# Nanobody variants against a bacterial glutaredoxin

Target, a bacterial glutaredoxin: MIRVEIYSKRDCCLCDEAKAVLIKVQREIPFDLHEIDVESRPELYETYKERIPLILINGRPAYKFRVDEAALRRRLAREHAHAPDGRLDAIVE

Starting nanobody (VHH): EVQLVESGGGVVQPGGSLRLSCAASGFSISDYNLYWYRQAAGIERELIASISVDGRTYYVDSVKGRFTISRDNSENTMYLQMNSLRAEDTGLYYCASVREATTRDFNVRFNWGQGTLVTVSS

Predicted structure:
């Protein structure tokens, strides 16, 4: 299963917007969702306070600040399938 | 314990119909997005249909018009009606579920069934 992580904090409008895109895409394309609260530890806050929301796909940085839905769908297609003709863009319609 | 159990698989001739069921236990499907996958021999598992918590449905092109996904929250069960079956539809059919995330309750993981075998042969 593809793992999607978001580094975020409370009272973050961009974080809420990014989460909304992830929730919307998950209705159609399966992946796990995990939130990492950067305010949970001082070292996380100092490292990420100016880099949130940061979205990782399978542990690799993928997006900062905003998530484009179409780009996300194409990236998830590449992460999910090694099959050359197994395009996840066909799942949407 | 949380479980999904598929049923209704079997052997059918081309052009035939089957209805698959996915019974959930240990949770209510009313707050869950639900999915059907299939896996043919030697191929990665592929999504074929989904139904959201609010009942919106999505299908891949290869099944659109032939397959119908539905949910019955009162029976805690999802269905896949498969019509006009083809040899290419042969495979293991899996149901999957994930709770609808919210911005305040964002951590969710997928649950999978064990699969039910569908064989379309002359």
């Amino acid at each position: 299963m593809i793992r999607v992580e978001i580094y975020s904090k409370r009272d973050c409008c961009l974080c809420d917007e990014a989460k909304a895109v992830l929730i919307k895409v998950q209705r159609e394309i399966p992946f796990d969702l995990h939130e990492i609260d950067v305010e949970s530890r001082p070292e996380l806050y100092e490292t990420y306070k100016e880099r949130i929301p940061l979205i990782l796909i399978n542990g690799r940085p993928a997006y900062k600040f905003r998530v484009d839905e179409a780009a996300l769908r194409r990236r998830l297609a590449r992460e999910h399938a090694h099959a050359p003709d197994g395009r996840l863009d066909a799942i949407v319609e | 314990e949380v479980q999904l159990v598929e049923s209704g698989g079997g052997v059918v001739q081309p052009g035939g119909s089957l209805r698959l069921s996915c019974a959930a236990s240990g949770f209510s499907i009313s707050d869950y997005n639900l999915y059907w996958y299939r896996q043919a021999a030697g191929i990665e598992r592929e999504l074929i249909a989904s139904i959201s918590v609010d009942g919106r449905t999505y299908y891949v092109d290869s099944v659109k018009g032939r397959f119908t996904i539905s949910r019955d929250n009162s029976e805690n069960t999802m269905y896949l009606q498969m019509n006009s079956l083809r040899a290419e539809d042969t495979g293991l059919y899996y149901c999957a579920s994930v709770r609808e995330a919210t911005t305040r309750d964002f951590n969710v993981r997928f649950n999978w069934g064990q699969g039910t075998l569908v064989t379309v042969s002359s």

Nothing here is measured: all structures and effects on binding are computed. Numbering is sequential along each chain, not an antibody scheme, and residues belong to the nanobody unless marked as the target's.

The site runs along a target helix (K19, L22, I23, Q26, R27, E28), through a loop (I29 to F31) and into a strand (D32 to E35). In the starting design, CDR1, CDR2 and nearby framework residues meet the end of the helix and the loop, while CDR3 lies across the helix and strand.

## 1. S50H and Y58G

The entry for S50H with Y58G, both in CDR2, lists the predicted effect on binding as favorable. S50 only grazes target R27 and E28, whereas the larger H50 rests against target E28, a contact that position 58 gives up with its ring. Histidine may be taking over the tyrosine's role. N107 also gains a hydrogen bond to target H34, and both mutations carry forward.

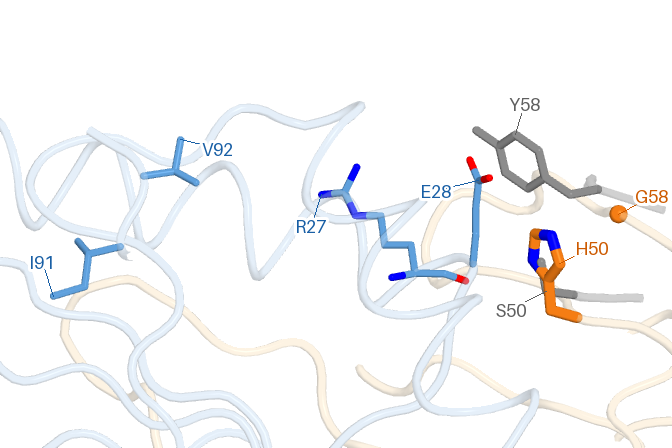
S50H and Y58G near target R27 and E28, with old side chains gray, new ones orange and target residues blue. Throughout, dashed lines are the polar contacts of just the one model drawn; the description keeps to bonds found in a majority of the models.

## 2. N107D and R109N

Under N107D and R109N in CDR3, predicted binding is far worse. In the best design so far, N107 hydrogen-bonds to target H34 and the target E35 backbone, and R109 lies against target D32. The variant cannot be placed reliably. Both mutations make CDR3 more negative, which may suit this acidic strand poorly, and neither is kept.

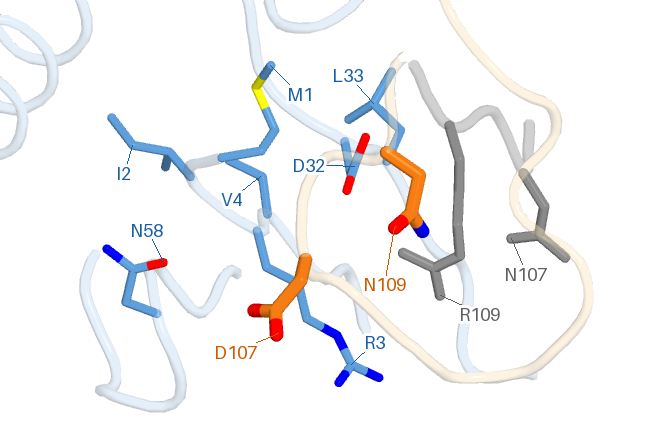
N107D and R109N with target M1, R3, D32 and L33.

## 3. Y35F and T103L

Logged Y35F in CDR1 and T103L in CDR3. Predicted affinity: improved. Without its hydroxyl, position 35 trades a hydrogen bond to the target Q26 backbone for packing against target R27, E28 and P30. L103 still touches target D16 and K19 but loses a backbone hydrogen bond to the latter. Nonpolar packing seems to outweigh the lost bonds, though neither mutation is tested alone. Both carry forward.

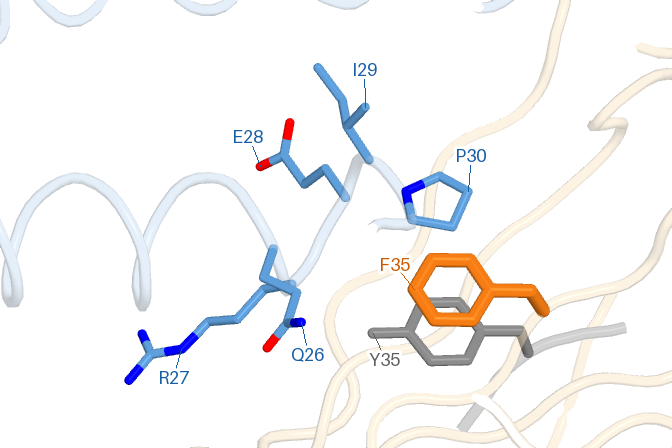
Y35F beside target Q26 through P30.

## 4. F35Y and E100R

The entry for F35Y with the CDR3 mutation E100R shows a strongly unfavorable effect on modelled binding. Y35 regains its bond to the target Q26 backbone, but R100 loses the salt bridge from E100 to target R27 and finds no lasting partner. The nanobody shifts, and framework W112 leaves target M1. Repulsion between the arginines is a plausible cause, and the pair is dropped.

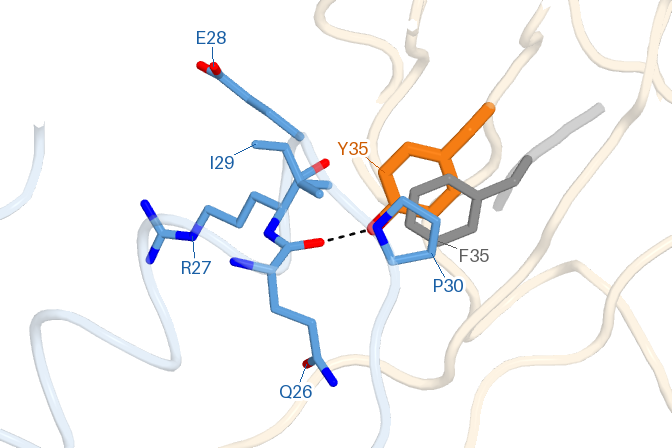
F35Y beside target Q26 through P30.

## 5. F35L and N107Q

Under F35L and N107Q, binding is expected to be far worse. No dependable pose emerges, so any explanation is tentative. Leucine lacks the flat ring that covers target R27, E28 and P30, and the longer glutamine may misplace the amide that bonds to the target E35 backbone. Variant 3 remains the best design so far.

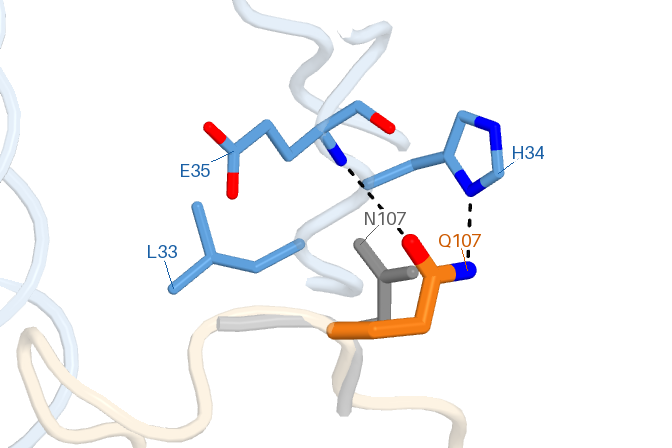
N107Q with target L33, H34 and E35.

## 6. F106L and V108R

Logged F106L and V108R in CDR3. Computed affinity: about the same. F106 sits between helix and strand, against target I6, K19, L22, I23, L33 and E35; leucine no longer reaches target I6 or L22. R108 keeps the backbone hydrogen bond with target L33 but loses valine's packing there. A new contact between framework E44 and target H82 may offset these losses. The mutations are not adopted.

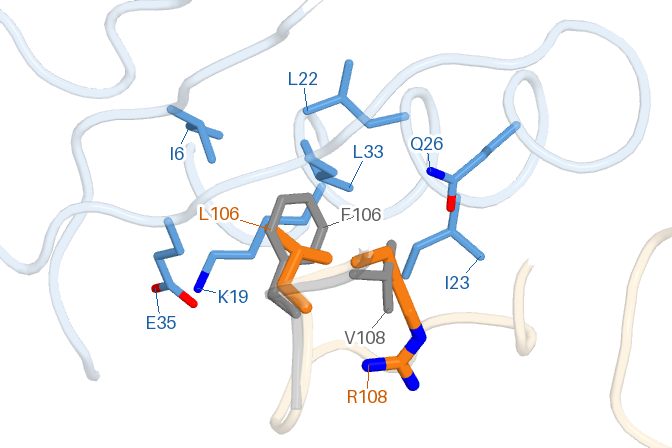
F106L and V108R among target I6, K19, L22, I23 and L33.

## 7. F35I and T102M

For F35I with T102M, the entry is a large loss in predicted binding, with no trustworthy placement. Branched isoleucine may fit the end of the target helix less well than a ring. T102 in CDR3 only brushes target I23, so the contacts say little about methionine there. Neither is kept.

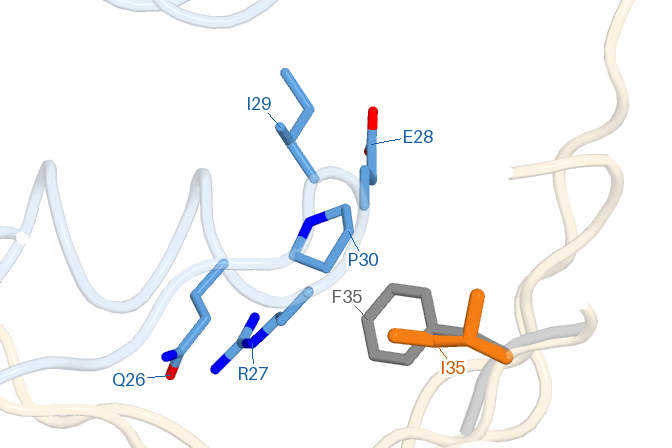
F35I with target Q26 through P30.

## 8. F35P and V98W

Under F35P and V98W, modelled binding is far worse. P35 holds no stable contact, while W98 in CDR3 touches target Q26 as valine does. The nanobody moves: L103 gains target I23 and F106 gains target H34, but N33, Y37 and H50 lose target R27, P30 and E28, respectively. Proline may distort the backbone, or tryptophan may crowd the interface. Both are discarded.

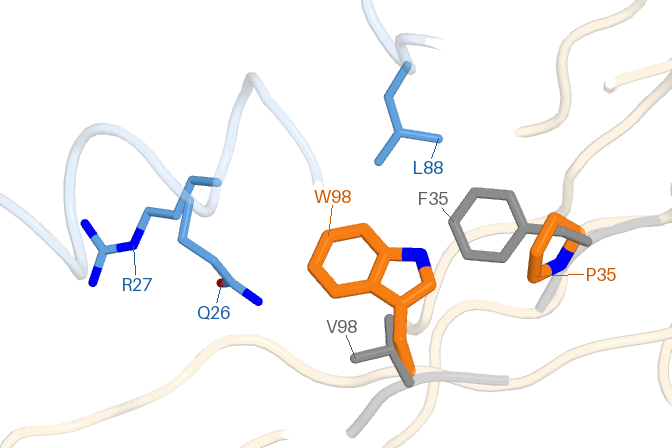
F35P and V98W with target Q26, R27 and L88.

## 9. F106Y and V108Y

Logged F106Y and V108Y. Predicted affinity: sharply worsened, with the pose uncertain. A hydroxyl at 106 may be hard to bury among target I6, L22, I23 and L33, and tyrosine may be too wide for valine's place against target L33. The pair is set aside.

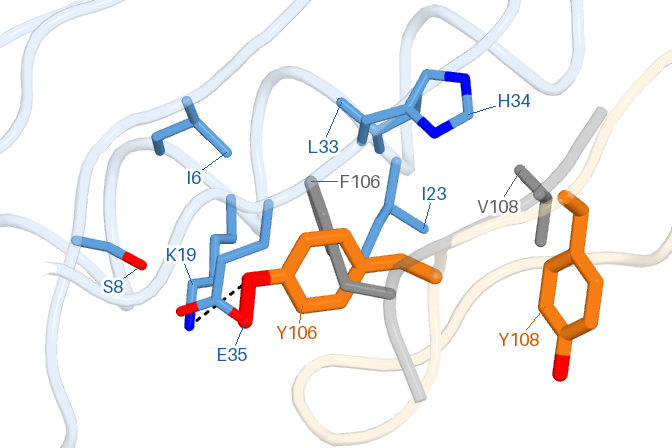
F106Y and V108Y near target I6, K19, I23 and L33.

## 10. E100L and L103D

The entry for E100L with L103D gives the computed effect on binding as strongly unfavorable. The variant has no reliable pose, but leucine cannot form the salt bridge to target R27, and aspartate would bring a negative charge near target D16 as well as target K19. Either could contribute, and neither is retained.

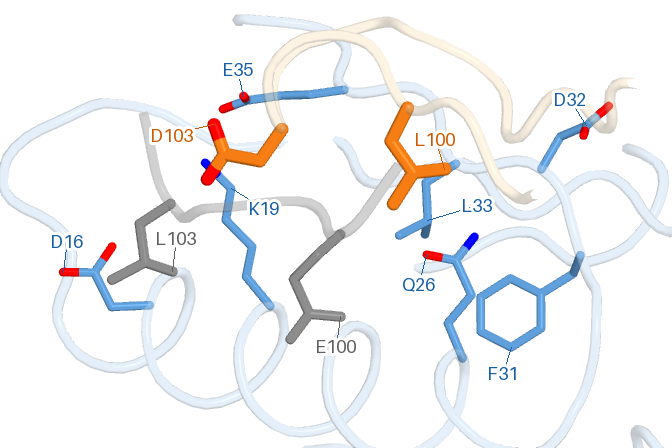
E100L and L103D with target D16, K19 and Q26.

## 11. E100R and F110P

Under E100R and F110P, predicted binding is far worse, and the complex is poorly defined. Arginine again reverses the charge facing target R27. Proline replaces a CDR3 residue that touches target M1, P30 and F31 and hydrogen-bonds through its backbone to target D32. The charge reversal, shared with variant 4, is the likelier cause, though it is not isolated. Variant 3 stands.

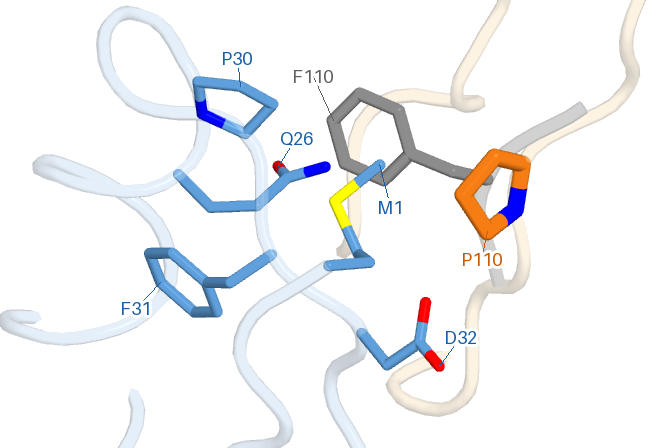
F110P near target M1, P30, F31 and D32.

## 12. H50S and F106L

Logged H50S and F106L. Expected affinity: worsened. S50 still touches target E28, but L106 retains only target K19 and L33, and V108 loses its packing against target L33. Since variant 6 tolerates the same leucine, the loss may come from the smaller residue at 50, or leucine's fit may depend on its neighbors. Neither mutation is kept.

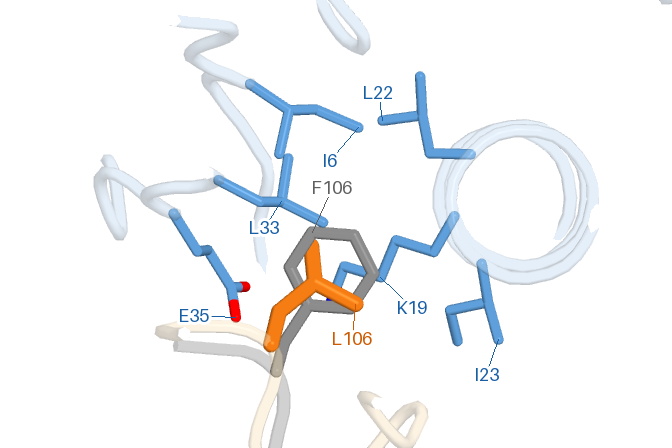
F106L among target I6, K19, L22, I23, L33 and E35.

## 13. F35R and F110I

The entry for F35R with F110I lists a large drop in predicted binding, and the new contacts cannot be read with confidence. Both phenylalanines lie against target P30. Replacing one with a charged chain and the other with a branched one may disrupt the nonpolar cover over this loop. The pair is dropped.

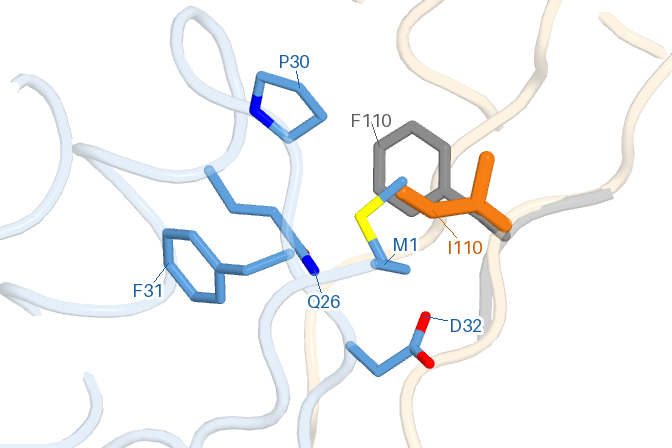
F110I with target M1, P30, F31 and D32.

## 14. N33Y and N107K

Under N33Y in CDR1 and N107K, computed binding is far worse, with no settled pose. Tyrosine may be too bulky where N33 meets target R27, and lysine lacks the short amide that fits beside target H34 and bonds to the target E35 backbone. Both asparagines stay.

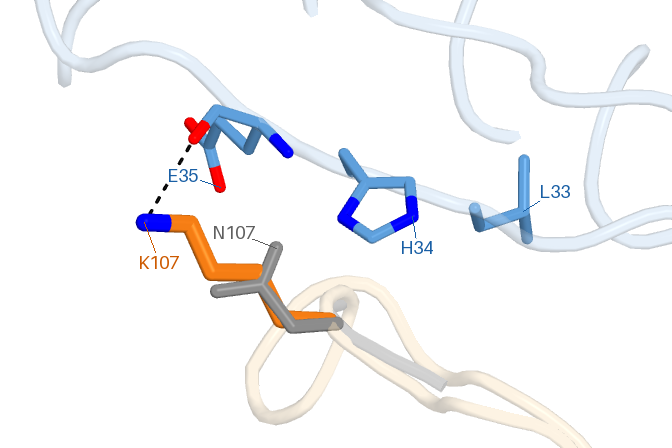
N107K with target L33, H34 and E35.

## 15. F106Q and F110L

Logged F106Q and F110L. Modelled affinity: greatly worsened. Q106 has no persistent contact, and L110 merely grazes target P30. As the nanobody shifts, L103 loses target D16, N107 its bond to target E35, and V108 its packing against target L33. Polar glutamine probably anchors CDR3 poorly in the hydrophobic patch, although F110L may contribute. Neither is carried forward.

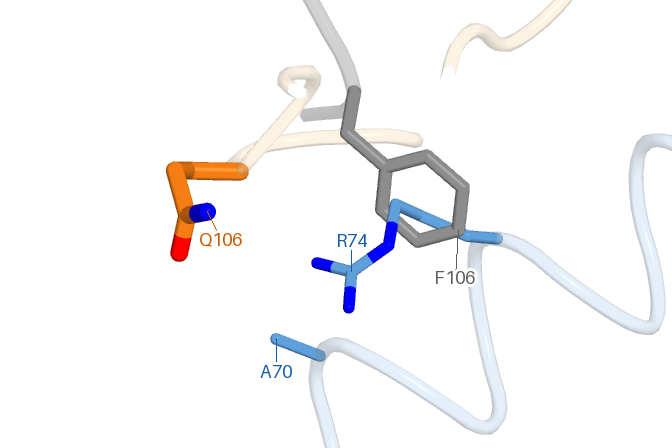
F106Q with target A70 and R74.

## 16. F35L and E100Y

For F35L with E100Y, the predicted effect on binding is entered as strongly unfavorable. L35 falls out of contact, and Y100 lies against target Q26 and R27 without a salt bridge. In the altered pose, L103 gains target I23, while N33 loses target R27 and V98 loses target Q26. The added packing apparently cannot make up for these losses, so variant 3 remains the best design so far.

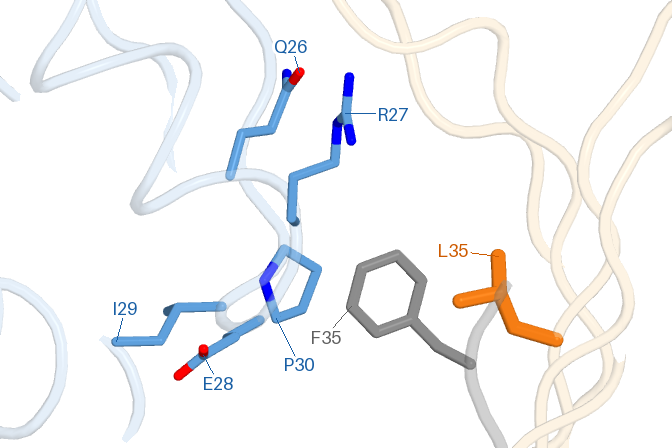
F35L with target Q26 through P30.

## 17. V108N and F110P

Under V108N and F110P, predicted binding is better. N108 keeps the backbone pairing with target L33 and exchanges valine's packing for a hydrogen bond to target Q26. P110 lies against target M1, F31 and D32, giving up the backbone bond to target D32 and the contact with target P30, which V98 now reaches.

The new amide bond may help, and proline may stiffen CDR3 in a suitable shape, but their shares cannot be separated. Proline's acceptance here also points toward E100R as the problem in variant 11. Both mutations carry forward.

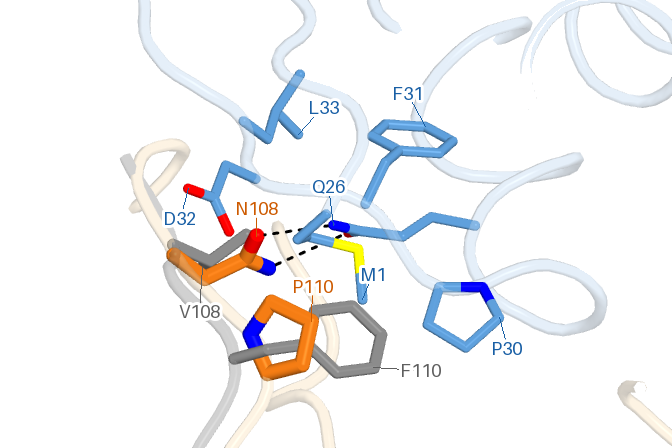
V108N and F110P with target M1, Q26 and P30 through L33.

## 18. N108Q and P110K

Logged N108Q and P110K. Predicted affinity: much worse than for variant 17. Q108 still hydrogen-bonds to target Q26 and touches target L33, but the backbone pairing is gone. K110 gains a salt bridge to target D32 and loses target F31, while V98 leaves target P30 and N107 leaves target H34. The alignment of CDR3 along the strand seems to matter more than an added charge pair. Neither mutation is kept.

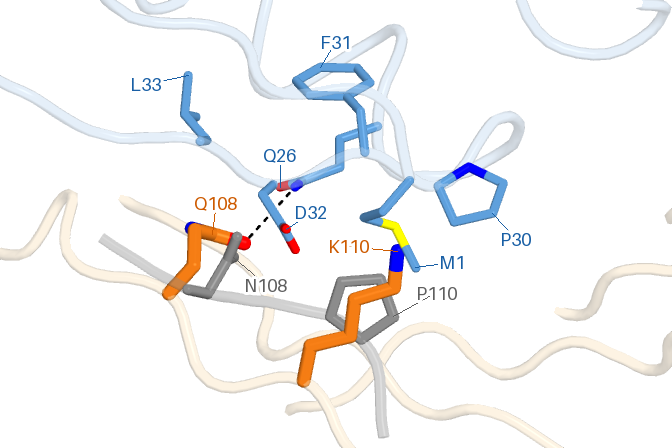
N108Q and P110K with target M1, Q26, F31, D32 and L33.

## 19. N33D and N108D

The entry for N33D with N108D lists the computed effect on binding as strongly unfavorable, without a credible pose. Aspartate at 108 cannot donate a side-chain hydrogen bond to target Q26 and adds negative charge near the acidic strand. Aspartate at 33 might seem suited to target R27, but its own effect is unresolved. Both are discarded.

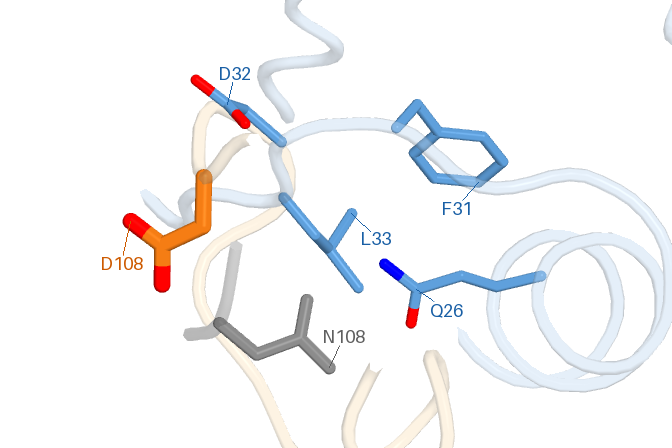
N108D with target Q26, F31, D32 and L33.

## The final design and what the target favors

The best design overall is variant 17: EVQLVESGGGVVQPGGSLRLSCAASGFSISDYNLFWYRQAAGIERELIAHISVDGRTGYVDSVKGRFTISRDNSENTMYLQMNSLRAEDTGLYYCASVREATLRDFNNRPNWGQGTLVTVSS

It carries Y35F, S50H, Y58G, T103L, V108N and F110P. Its interface is modelled with confidence, and it is predicted to bind far better than the starting design.

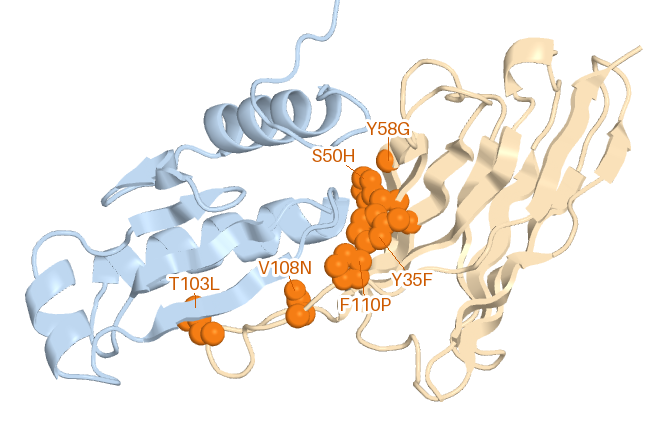
The final complex, with the target pale blue, the nanobody pale orange and side chains that differ from the start as orange spheres.

Because the mutations come in pairs, preferences at single positions are inferences. At the end of the target helix, the predictions favor phenylalanine at 35 over target R27 to P30, glutamate at 100 opposite target R27, and histidine at 50 against target E28, accompanied by glycine at 58. Further along, they favor leucine at 103 and a hydrophobic anchor at 106 between helix and strand, where phenylalanine reaches furthest and leucine is tolerated in one setting.

Along the strand, they favor short, neutral amides: N107 for target H34 and E35, and N108 for target Q26, with its backbone paired to target L33. Alongside N108, proline suits position 110, against target M1, F31 and D32.

The predictions disfavor variants that remove the ring at 35, give up the acid at 100, put a polar group at 106, lengthen the side chain at 107, or add acids at 103, 107 or 108. They also suggest that a new contact is a poor trade when it pulls CDR3 out of line with the target strand.